# Substitutions in an antibody Fv against the methyltransferase RsmD

The binder covered a surface of RsmD made of the edge of a β-sheet, a short helix and the loop that follows it. The strands and helix offered hydrophobic side chains mixed with basic ones, while the loop carried neighbouring acidic residues. RsmD, here from Bacteroidota and possibly represented by a single domain, is a 16S rRNA guanine methyltransferase.

Target sequence: MRIIGGKFGRRRFNPPANNWPTRPTTDYAKEALYNILQNRIDFEETKMLDLFGGTGNHCYEFVSRGSTDVTYVDSFGKCIAFVRKTAKELDVENNLTVLKSDVFRFIKSADEQYDFIFADPPYHLKTLNQLPDLILDNGLLATDGILVIEHDQQNSFEEHKRFVDVRKYGGCIFSFFE

Starting Fv: VH: QVQLQQSGPGLVKPSGTLSLTCAVSGASISDDYWWSWVRQSPGRGLEWIGGIYGAENTIYSPSLKSRVTMSVDQPKNQFSLHLTSVTAADTAVYYCARRIKGDNYWGQGTLVTVSS VL: DIQLTQSPSSLSVSVGDRVTITCRASQAVYIYLAWYQQKPGKAPKLLLYATSNLQSGVPSRFSGSGSGTDFTLTISSLQPEDFATYYCQHPSLYPFFGGGTKVEIK

Predicted structure:
């Protein structure tokens, strides 16, 4: 995987992820997403939450682009270890908090808001359709904040009250909520 | 009823290590709560030292990070604080606590004095 | 880092007085502000969480208001047991406490 922009732009990381329950987002899909985001948010002023963070693809991108308050959550221990090691190598441990937790339990216990929330759940997750309601009803999204959920064609959020946009890049779909 | 019971020495020599333990009853230390240490010196406000979430995640105050460690003993249902290289500035009342929305349980407090 | 500034640092008041204490955050914290009461030699006691929600067993003379950066604790009619020090707190991943407000008998 590759960091696209910011301080660490063009850096590549090769996690030993052959047997991990993660999926690669194409460089094209990631680049397209961040072309949208760079026109919508001020990264230096954005408090970010990365749910189901995997190998850290999005949390590194936010820190690279100037975010100083990024929280990563995932339940898979090997991903946690990799992301903690990478945060140390990039010298960004003061900007990136890495938590090993069940994501649904984390959402229910959180008592702060985030300006930007990215969620990349496993595509087969049976409760994926409930995820926007869980995040939004627990008050995690700040006023004027953006929630982005990555999913495939098995899910659609176009009927959701707070849905605002969808972008599709092959099998990768980003649904936007406000 | 949830109770947090503190133990540990109240006198520590300069350059030594402050060590405190919080025993939890009425709840499991592995439950999804923040289990934390907070200190208060005379005339100062409260200062958060660090916390453990669900026995697996540890976060420390940036100002104390180089000298502090916290640990969990799940079989004994306890969590502990260790602060190294102490000075007179570390003299304070130390509290353990559980924090989540609508819940807040505190230990009884332990005055730790750093003196020769 | 979020800093919390309490005002005033101390108050001299009489039983029955309406007491107002303010807490200002250096950055917006939405509604995530808690209030604690502490008496000498005792651990802090949670009064209010999420700005205005009373903790179980807290008398209704305590109320909280505010959002964003400016928050207020109000005691509508001070009782003898309310002489104490009061602290605001933002309960985040890295919690911060205010400096305290001592409420003393006049």
């Amino acid at each position: 995987m590759r960091i696209i922009g910011g301080k660490f732009g063009r850096r590549r990381f090769n996690p030993p992820a052959n047997n991990w329950p993660t999926r690669p987002t194409t460089d094209y899909a990631k680049e397209a997403l961040y072309n949208i985001l760079q026109n919508r948010i001020d990264f230096e002023e954005t408090k970010m939450l990365d749910l189901f963070g995997g190998t850290g693809n999005h949390c590194y991108e936010f820190v690279s682009r100037g975010s100083t308050d990024v929280t990563y959550v995932d339940s898979f221990g090997k991903c946690i270890a990799f992301v903690r090691k990478t945060a140390k190598e990039l010298d960004v441990e003061n900007n990136l908090t890495v938590l090993k937790s069940d994501v649904f339990r984390f959402i229910k216990s959180a008592d702060e808001q985030y300006d930007f929330i990215f969620a990349d759940p496993p595509y087969h997750l049976k409760t994926l359709n409930q995820l926007p309601d869980l995040i939004l009803d627990n008050g995690l999204l700040a006023t004027d904040g953006i929630l982005v959920i990555e999913h495939d064609q098995q899910n659609s959020f176009e009927e959701h009250k707070r849905f605002v946009d969808v972008r599709k890049y092959g099998g990768c779909i980003f649904s936007f909520f406000e | 009823q949830v109770q947090l019971q503190q133990s540990g020495p109240g006198l520590v020599k300069p350059s030594g290590t402050l060590s405190l333990t919080c025993a939890v009853s009425g709840a499991s230390i592995s439950d999804d709560y923040w289990w934390s240490w907070v200190r208060q010196s005379p005339g100062r406000g409260l200062e958060w030292i660090g916390g453990i979430y669900g026995a697996e995640n540890t976060i420390y105050s940036p100002s104390l990070k180089s000298r502090v460690t916290m640990s969990v003993d799940q079989p004994k249902n306890q969590f502990s604080l260790h602060l190294t290289s102490v000075t007179a500035a570390d003299t304070a009342v130390y509290y353990c606590a559980r924090r989540i929305k609508g819940d807040n349980y505190w230990g009884q407090g332990t005055l730790v004095t750093v003196s020769s | 880092d979020i800093q919390l500034t309490q005002s005033p640092s101390s108050l001299s008041v009489s039983v029955g007085d309406r007491v107002t204490i303010t807490c200002r955050a250096s950055q917006a914290v939405y509604i995530y502000l808690a209030w604690y009461q502490q008496k000498p030699g005792k651990a802090p006691k949670l009064l209010l969480y999420a700005t205005s929600n009373l903790q179980s067993g807290v008398p209704s003379r305590f109320s909280g208001s505010g959002s964003g950066t400016d928050f207020t604790l109000t005691i509508s009619s001070l009782q003898p047991e309310d002489f104490a020090t009061y602290y605001c707190q933002h309960p985040s991943l890295y919690p911060f406490f205010g400096g305290g407000t001592k409420v003393e008998i006049k």

All structures and binding outcomes described here came from calculation, and none was measured. Residues are numbered sequentially along each chain, without an antibody numbering scheme. Each trial altered the baseline, meaning the best design up to that point, and was compared with it.

## Trial 1: Heavy-chain 53 and 56

Heavy-chain Tyr53, which hydrogen-bonded to target Ser109, was changed to Phe. Heavy-chain Glu56, in a salt bridge with target Lys100, became Gly.

The variant was a far poorer predicted binder and had no reliable pose. Phe lacks the hydroxyl and Gly the charge, so either substitution could have weakened the hold of CDR-H2.

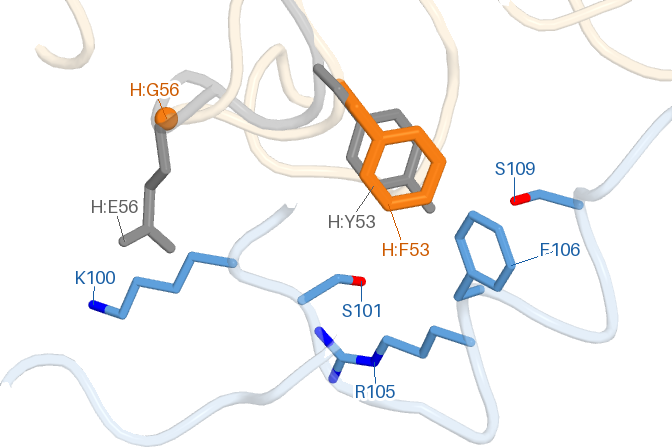
Heavy-chain Tyr53 to Phe and Glu56 to Gly near target Lys100 and Ser109, with old side chains gray, new ones orange and target residues blue. Here and below, any dashes link polar atoms that lie close in one sampled model; only those that persist from model to model count as bonds in the text.

## Trial 2: Light-chain 30, 32 and 92

The light-chain substitutions were Tyr30 to His, Tyr32 to Lys and Ser92 to Arg. Tyr30 had rested on target Gln113, Tyr32 lay along Asp111, Glu112 and Gln113, and Ser92 grazed the acidic pair.

This combination ranked far worse, and its placement was uncertain. Positive charges might seem suited to an acidic loop, but they may not have made up for the lost tyrosine rings.

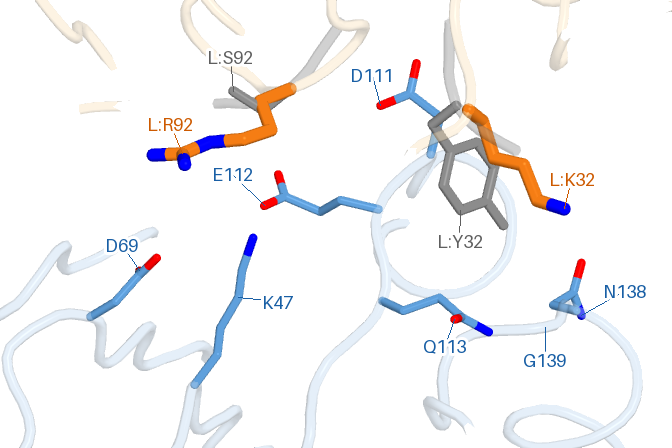
Light-chain Tyr32 to Lys and Ser92 to Arg, overlaid on the baseline pose near target Asp111, Glu112 and Gln113.

## Trial 3: Heavy-chain 59 and light-chain 32

Heavy-chain Ile59 to Gln altered a residue that brushed target Thr97 and Leu99. Light-chain Tyr32 to Arg replaced the ring covering the acidic loop.

The calculation strongly disfavored the pair and found no convincing complex. Arg may have been too flexible to stand in for the ring, although a polar Gln beside target Leu99 could also have contributed.

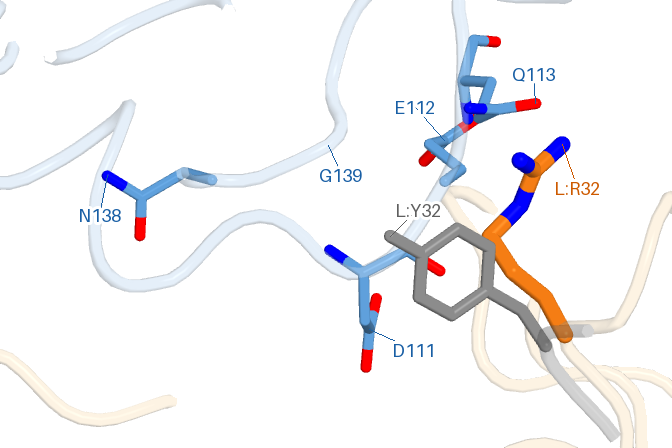
Light-chain Tyr32 to Arg, superposed on the baseline pose beside target Asp111, Glu112 and Gln113.

## Trial 4: Light-chain 32 and 93

Light-chain Tyr32 to Lys, at the acidic loop, was paired with light-chain Leu93 to Tyr. Leu93 had nestled against target Thr71, Thr97 and Leu99, with its backbone hydrogen-bonded to Glu112.

The predicted effect was strongly negative, with no dependable binding geometry. Besides the loss of the ring at 32, the larger Tyr93 may have crowded the target's sheet.

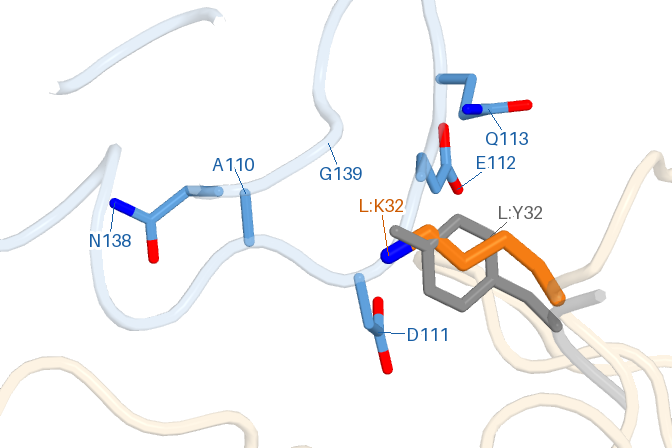
Light-chain Tyr32 to Lys near target Asp111, Glu112, Gln113 and Asn138.

## Trial 5: Heavy-chain 56 and light-chain 32

Heavy-chain Glu56 to Asp shortened the salt-bridge partner of target Lys100. Light-chain Tyr32, lying over target residues 111 to 113, again became Lys.

These substitutions were predicted to impair binding severely, and the Fv had no well-defined position. Asp was the more conservative replacement, so suspicion fell on Lys32, which had appeared in earlier failures.

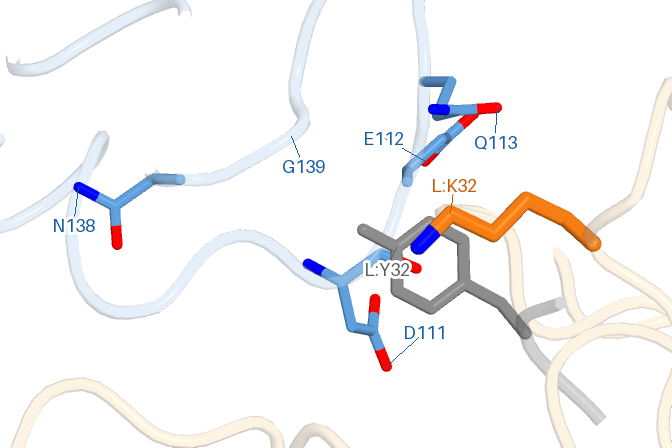
Light-chain Tyr32 to Lys beside target Asp111, Glu112 and Gln113.

## Trial 6: Heavy-chain 56 and 100

Heavy-chain Glu56 to Asp, opposite target Lys100, was combined with heavy-chain Ile100 to Leu. Ile100, in CDR-H3, had only skimmed target Ser109.

The variant ranked better and became the baseline. Asp56 touched target Lys100 without the salt bridge, Leu100 had no persistent contact, and heavy-chain Lys101 stopped packing against target Asp111. These contacts did not explain the gain. The result did suggest that the salt bridge was dispensable and that Lys32 had been the main liability in trial 5.

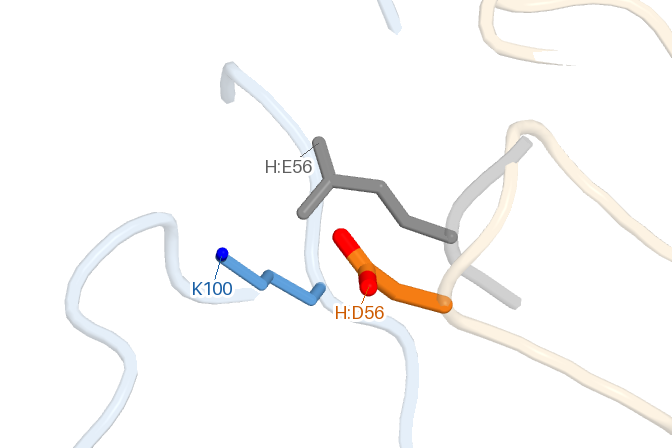
Heavy-chain Glu56 to Asp next to target Lys100.

## Trial 7: Heavy-chain 59 and light-chain 30

Heavy-chain Ile59, in marginal contact with target Thr97, was changed to Thr. Light-chain Tyr30, which leaned on target Gln113, became Ser.

A much poorer predicted binder resulted, without a trustworthy pose. Both replacements were smaller and more polar, so lost packing was a plausible cause.

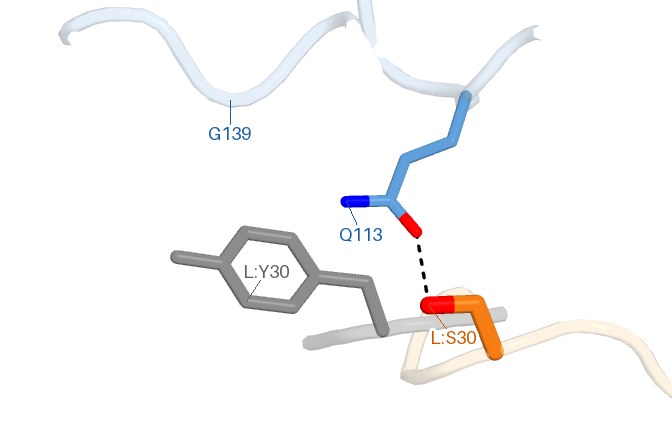
Light-chain Tyr30 to Ser near target Gln113 and Gly139.

## Trial 8: Light-chain 30 and 93

Light-chain Tyr30 to Leu replaced the ring against target Gln113. Light-chain Leu93 to Tyr enlarged a residue that now sat against target Thr71, Leu99 and Glu112.

The pair ranked far worse and could not be placed reliably. Since light-chain Tyr32 was intact, the damage pointed to a need for a ring at 30, limited room at 93, or both.

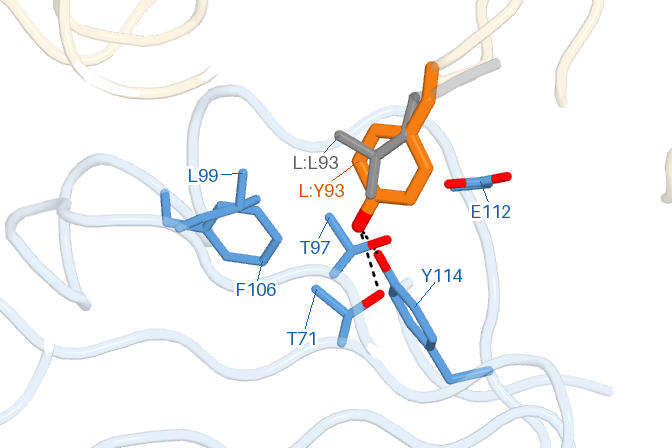
Light-chain Leu93 to Tyr among target Thr71, Thr97, Leu99 and Phe106.

## Trial 9: Heavy-chain 56 and light-chain 32 and 93

Heavy-chain Asp56, beside target Lys100, became Trp, together with light-chain Tyr32 to Arg and Leu93 to Lys. In this baseline Tyr32 covered the acidic loop and also hydrogen-bonded to the backbone of target Asn138. Leu93 touched target Thr71, Leu99 and Glu112.

The set was heavily disfavored by the calculation, and no clear pose emerged. Losing the ring and putting a charge near target Leu99 were both plausible costs, which obscured any effect of Trp56.

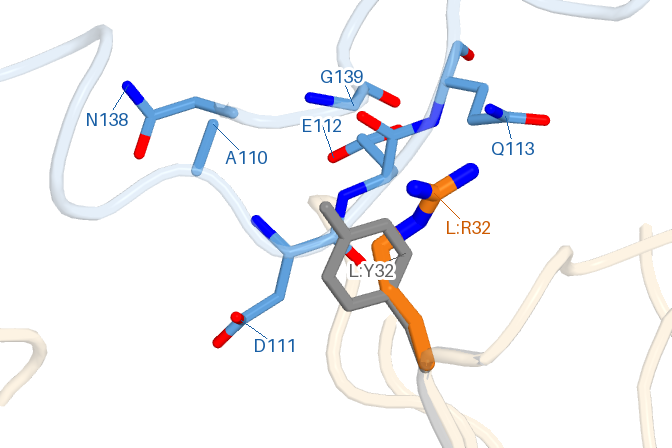
Light-chain Tyr32 to Arg, overlaid on the baseline pose near target Asp111, Glu112, Gln113 and Asn138.

## Trial 10: Heavy-chain 57 and light-chain 32

Heavy-chain Asn57 to Glu accompanied light-chain Tyr32 to Lys at the acidic loop. Asn57 had lain against target Leu99 and Lys100, hydrogen-bonding to Arg84 and the Lys100 backbone.

Predicted binding was greatly impaired, and the complex was poorly defined. A Glu side chain cannot donate a hydrogen bond as Asn can, but Lys32 might have been enough to account for the result.

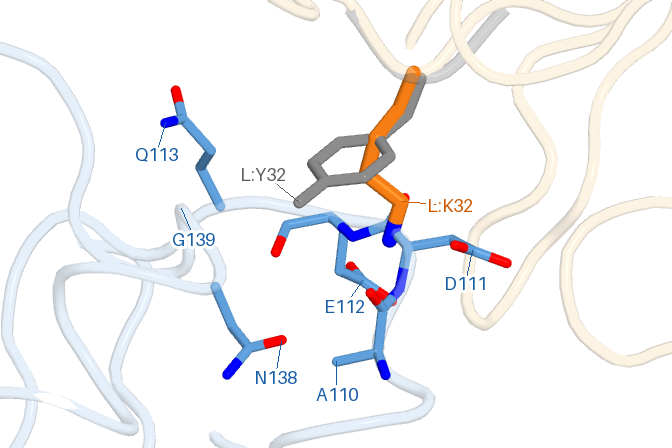
Light-chain Tyr32 to Lys, superposed on the baseline pose beside target Asp111, Glu112, Gln113 and Asn138.

## Trial 11: Light-chain 32 and 92

Light-chain Tyr32 to Asn put a small neutral residue where the ring had met the acidic loop and target Asn138. Light-chain Ser92, by now resting on target Glu112, became Leu.

This variant ranked far below the baseline, with no credible docking arrangement. The failure of a neutral replacement hinted that losing the ring at 32 mattered regardless of charge, though Leu92 may also have been too bulky.

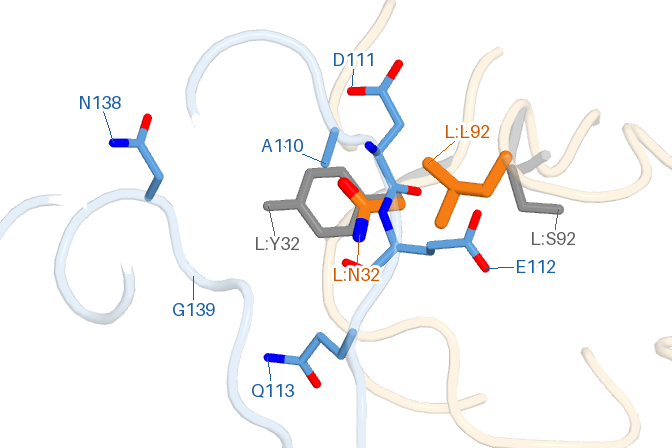
Light-chain Tyr32 to Asn and Ser92 to Leu, overlaid on the baseline pose near target Asp111, Glu112 and Gln113.

## Trial 12: Light-chain 32 and 92

The same light-chain positions took Tyr32 to Trp and Ser92 to Gly. Tyr32 had spanned target residues 111 to 113 and bonded to the Asn138 backbone, while Ser92 touched Glu112.

The predicted effect was positive, and both substitutions entered the baseline. Trp32 still covered the loop and extended to target Gly139, hydrogen-bonding to its backbone. The Gly92 backbone bonded to target Asp111.

In the heavy chain, Arg99 regained a salt bridge with target Asp111, Leu100 met Ser109, and Lys101 bonded to the Lys108 backbone. Heavy-chain Trp34 and light-chain Leu93 left target Leu99, and light-chain Tyr94 lost its bond to Thr97. A broader ring and the absence of a side chain at 92 probably let the Fv sit closer to the loop, though their contributions could not be separated.

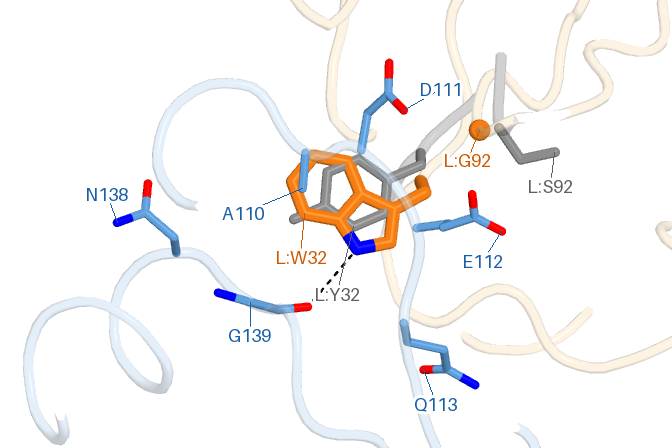
Light-chain Tyr32 to Trp and Ser92 to Gly with target Asp111, Glu112, Gln113 and Gly139.

## Trial 13: Heavy-chain 99 and light-chain 92 and 94

Heavy-chain Arg99 to Gly was combined with light-chain Gly92 to Tyr and Tyr94 to Arg. Arg99 had formed a salt bridge with target Asp111, the Gly92 backbone had bonded to the same residue, and Tyr94 had grazed target Thr97.

The design was a far poorer predicted binder and lacked a settled pose. Removing a charge partner of target Asp111 while adding bulk nearby was a likely cause. Arg94 could not be judged separately.

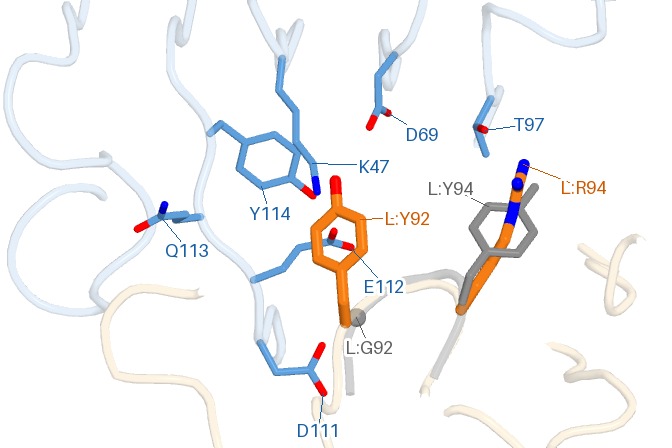
Light-chain Gly92 to Tyr and Tyr94 to Arg, superposed on the baseline pose near target Thr97, Asp111 and Glu112.

## Trial 14: Heavy-chain 57 and 104

Heavy-chain Asn57 and Asn104 each became Ser. Asn57 had engaged target Arg84, Leu99 and Lys100, whereas Asn104 had no lasting target contact.

The variant ranked about the same, so the baseline was kept. Ser57 preserved the hydrogen bonds and the contact with target Leu99, and Ser104 remained unengaged. Heavy-chain Trp34 reached target Leu99 and heavy-chain Asp56 paired with Arg84, but light-chain Ala28, Tyr30 and Trp32 lost contacts with target Gln113. The gains and losses may have cancelled.

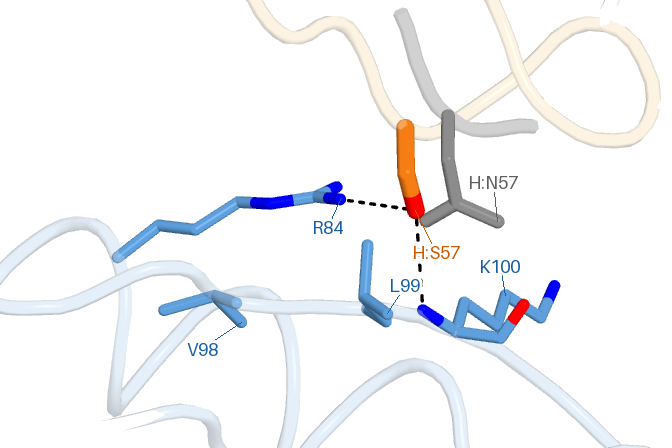
Heavy-chain Asn57 to Ser near target Arg84, Leu99 and Lys100.

## Trial 15: Light-chain 29 and 92

Light-chain Val29, in faint contact with target Gln113, became Ile. Light-chain Gly92, whose backbone bonded to target Asp111, became Arg.

The calculation disfavored this pair by a wide margin. Ile29 made no steady contact, and Arg92 formed a salt bridge with target Asp69 in place of the bond to Asp111. Light-chain Ala28 and Tyr30 lost their backbone bonds to target Gln113, and Trp32 its bond to Gly139. The new salt bridge apparently came at the price of displacing the light chain from the loop.

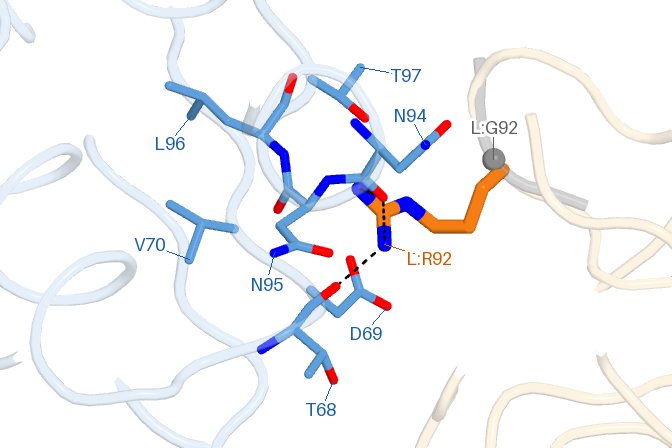
Light-chain Gly92 to Arg near target Asp69, with the baseline binder overlaid on the new pose.

## Trial 16: Heavy-chain 33 and light-chain 93

Heavy-chain Tyr33, which had no consistent target contact, became Trp. Light-chain Leu93 to Phe altered the residue that lay on target Thr71 and Thr97 and bonded through its backbone to Glu112.

The substitutions were predicted to impair binding markedly. Trp33 reached target Ser109, and Phe93 touched Thr71, Leu99 and Phe106 but lost the bond to Glu112. Heavy-chain Leu100 left target Ser109, and the bonds from heavy-chain Lys101 to target Lys108 and light-chain Tyr30 to target Gln113 disappeared. The larger rings may have propped the interface apart.

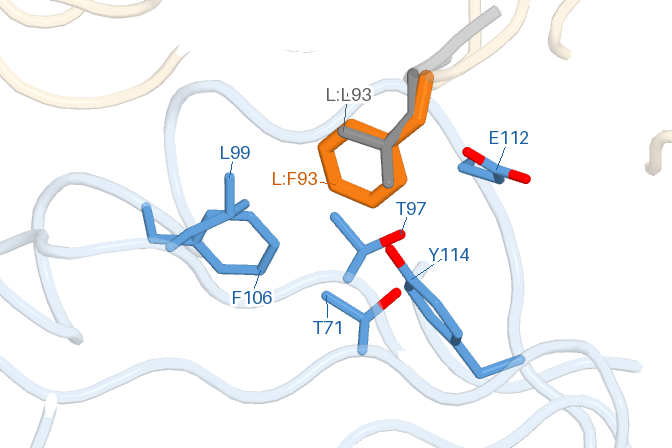
Light-chain Leu93 to Phe among target Thr71, Leu99, Phe106 and Glu112.

## Trial 17: Heavy-chain 56 and 100 and light-chain 94

Heavy-chain Asp56 to Ile and Leu100 to Thr were joined by light-chain Tyr94 to Arg. Asp56 had rested against target Lys100 and Leu100 against Ser109, while Tyr94 had brushed Thr97.

The result was a better predicted binder and became the baseline. Ile56 lay against target Lys100, Thr100 had no stable contact, and Arg94 hydrogen-bonded to target Thr97. Heavy-chain Ile59 also settled on target Thr97 and heavy-chain Lys101 bonded to Asn138, while light-chain Tyr30 lost its backbone bond to Gln113. Ile may have suited the hydrocarbon stem of the lysine, and Arg had the reach to bond to the sheet, but no substitution was isolated.

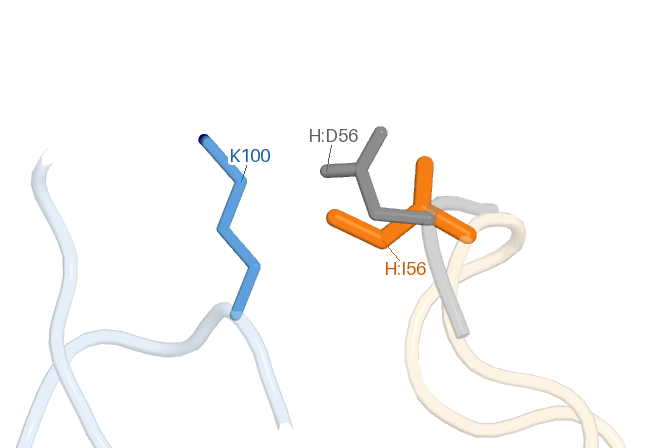
Heavy-chain Asp56 to Ile beside target Lys100.

## The resulting design

The design from trial 17 was the best overall, ranking far above the start with a confidently predicted interface. Relative to the start, it carried heavy-chain Glu56 to Ile and Ile100 to Thr, and light-chain Tyr32 to Trp, Ser92 to Gly and Tyr94 to Arg.

Final Fv: VH: QVQLQQSGPGLVKPSGTLSLTCAVSGASISDDYWWSWVRQSPGRGLEWIGGIYGAINTIYSPSLKSRVTMSVDQPKNQFSLHLTSVTAADTAVYYCARRTKGDNYWGQGTLVTVSS VL: DIQLTQSPSSLSVSVGDRVTITCRASQAVYIWLAWYQQKPGKAPKLLLYATSNLQSGVPSRFSGSGSGTDFTLTISSLQPEDFATYYCQHPGLRPFFGGGTKVEIK

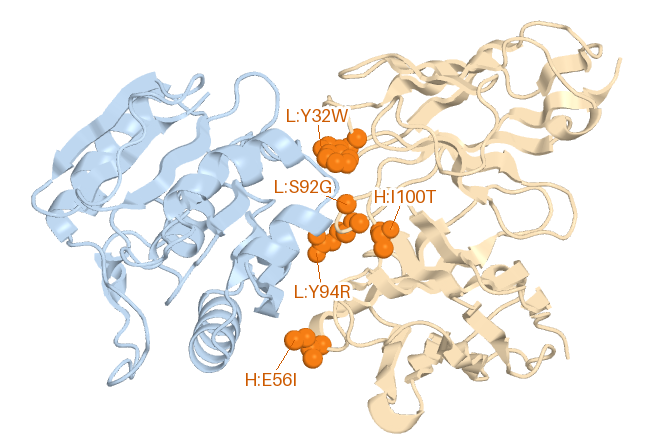
The whole final complex, with the target pale blue, the binder pale orange and side chains that differ from the start as orange spheres.

## What the predictions favored against RsmD

Because substitutions always came in groups, these preferences were inferences. At the target loop from Asp111 to Gln113, the predictions favored aromatic cover and backbone hydrogen bonds. That meant Trp or Tyr at light-chain 32, Tyr at 30, Gly or Ser at 92, and Leu at 93 against the nearby sheet. Heavy-chain Arg99 and Lys101 supplied positive charge near target Asp111.

On the target helix, the best model kept heavy-chain Asp32 paired with Arg105 and heavy-chain Tyr53 against Phe106 and Ser109. Along the strand, it used a small polar residue at heavy-chain 57 for the target Lys100 backbone, with heavy-chain Ile59 and light-chain Arg94 at target Thr97. Heavy-chain 56 did not need a negative charge.

The predictions argued against Lys, Arg or Asn at light-chain 32, replacing Tyr30, large side chains at 92, and aromatic or charged ones at 93. New salt bridges or hydrophobic contacts were disfavored when they came at the expense of the close fit to the acidic loop.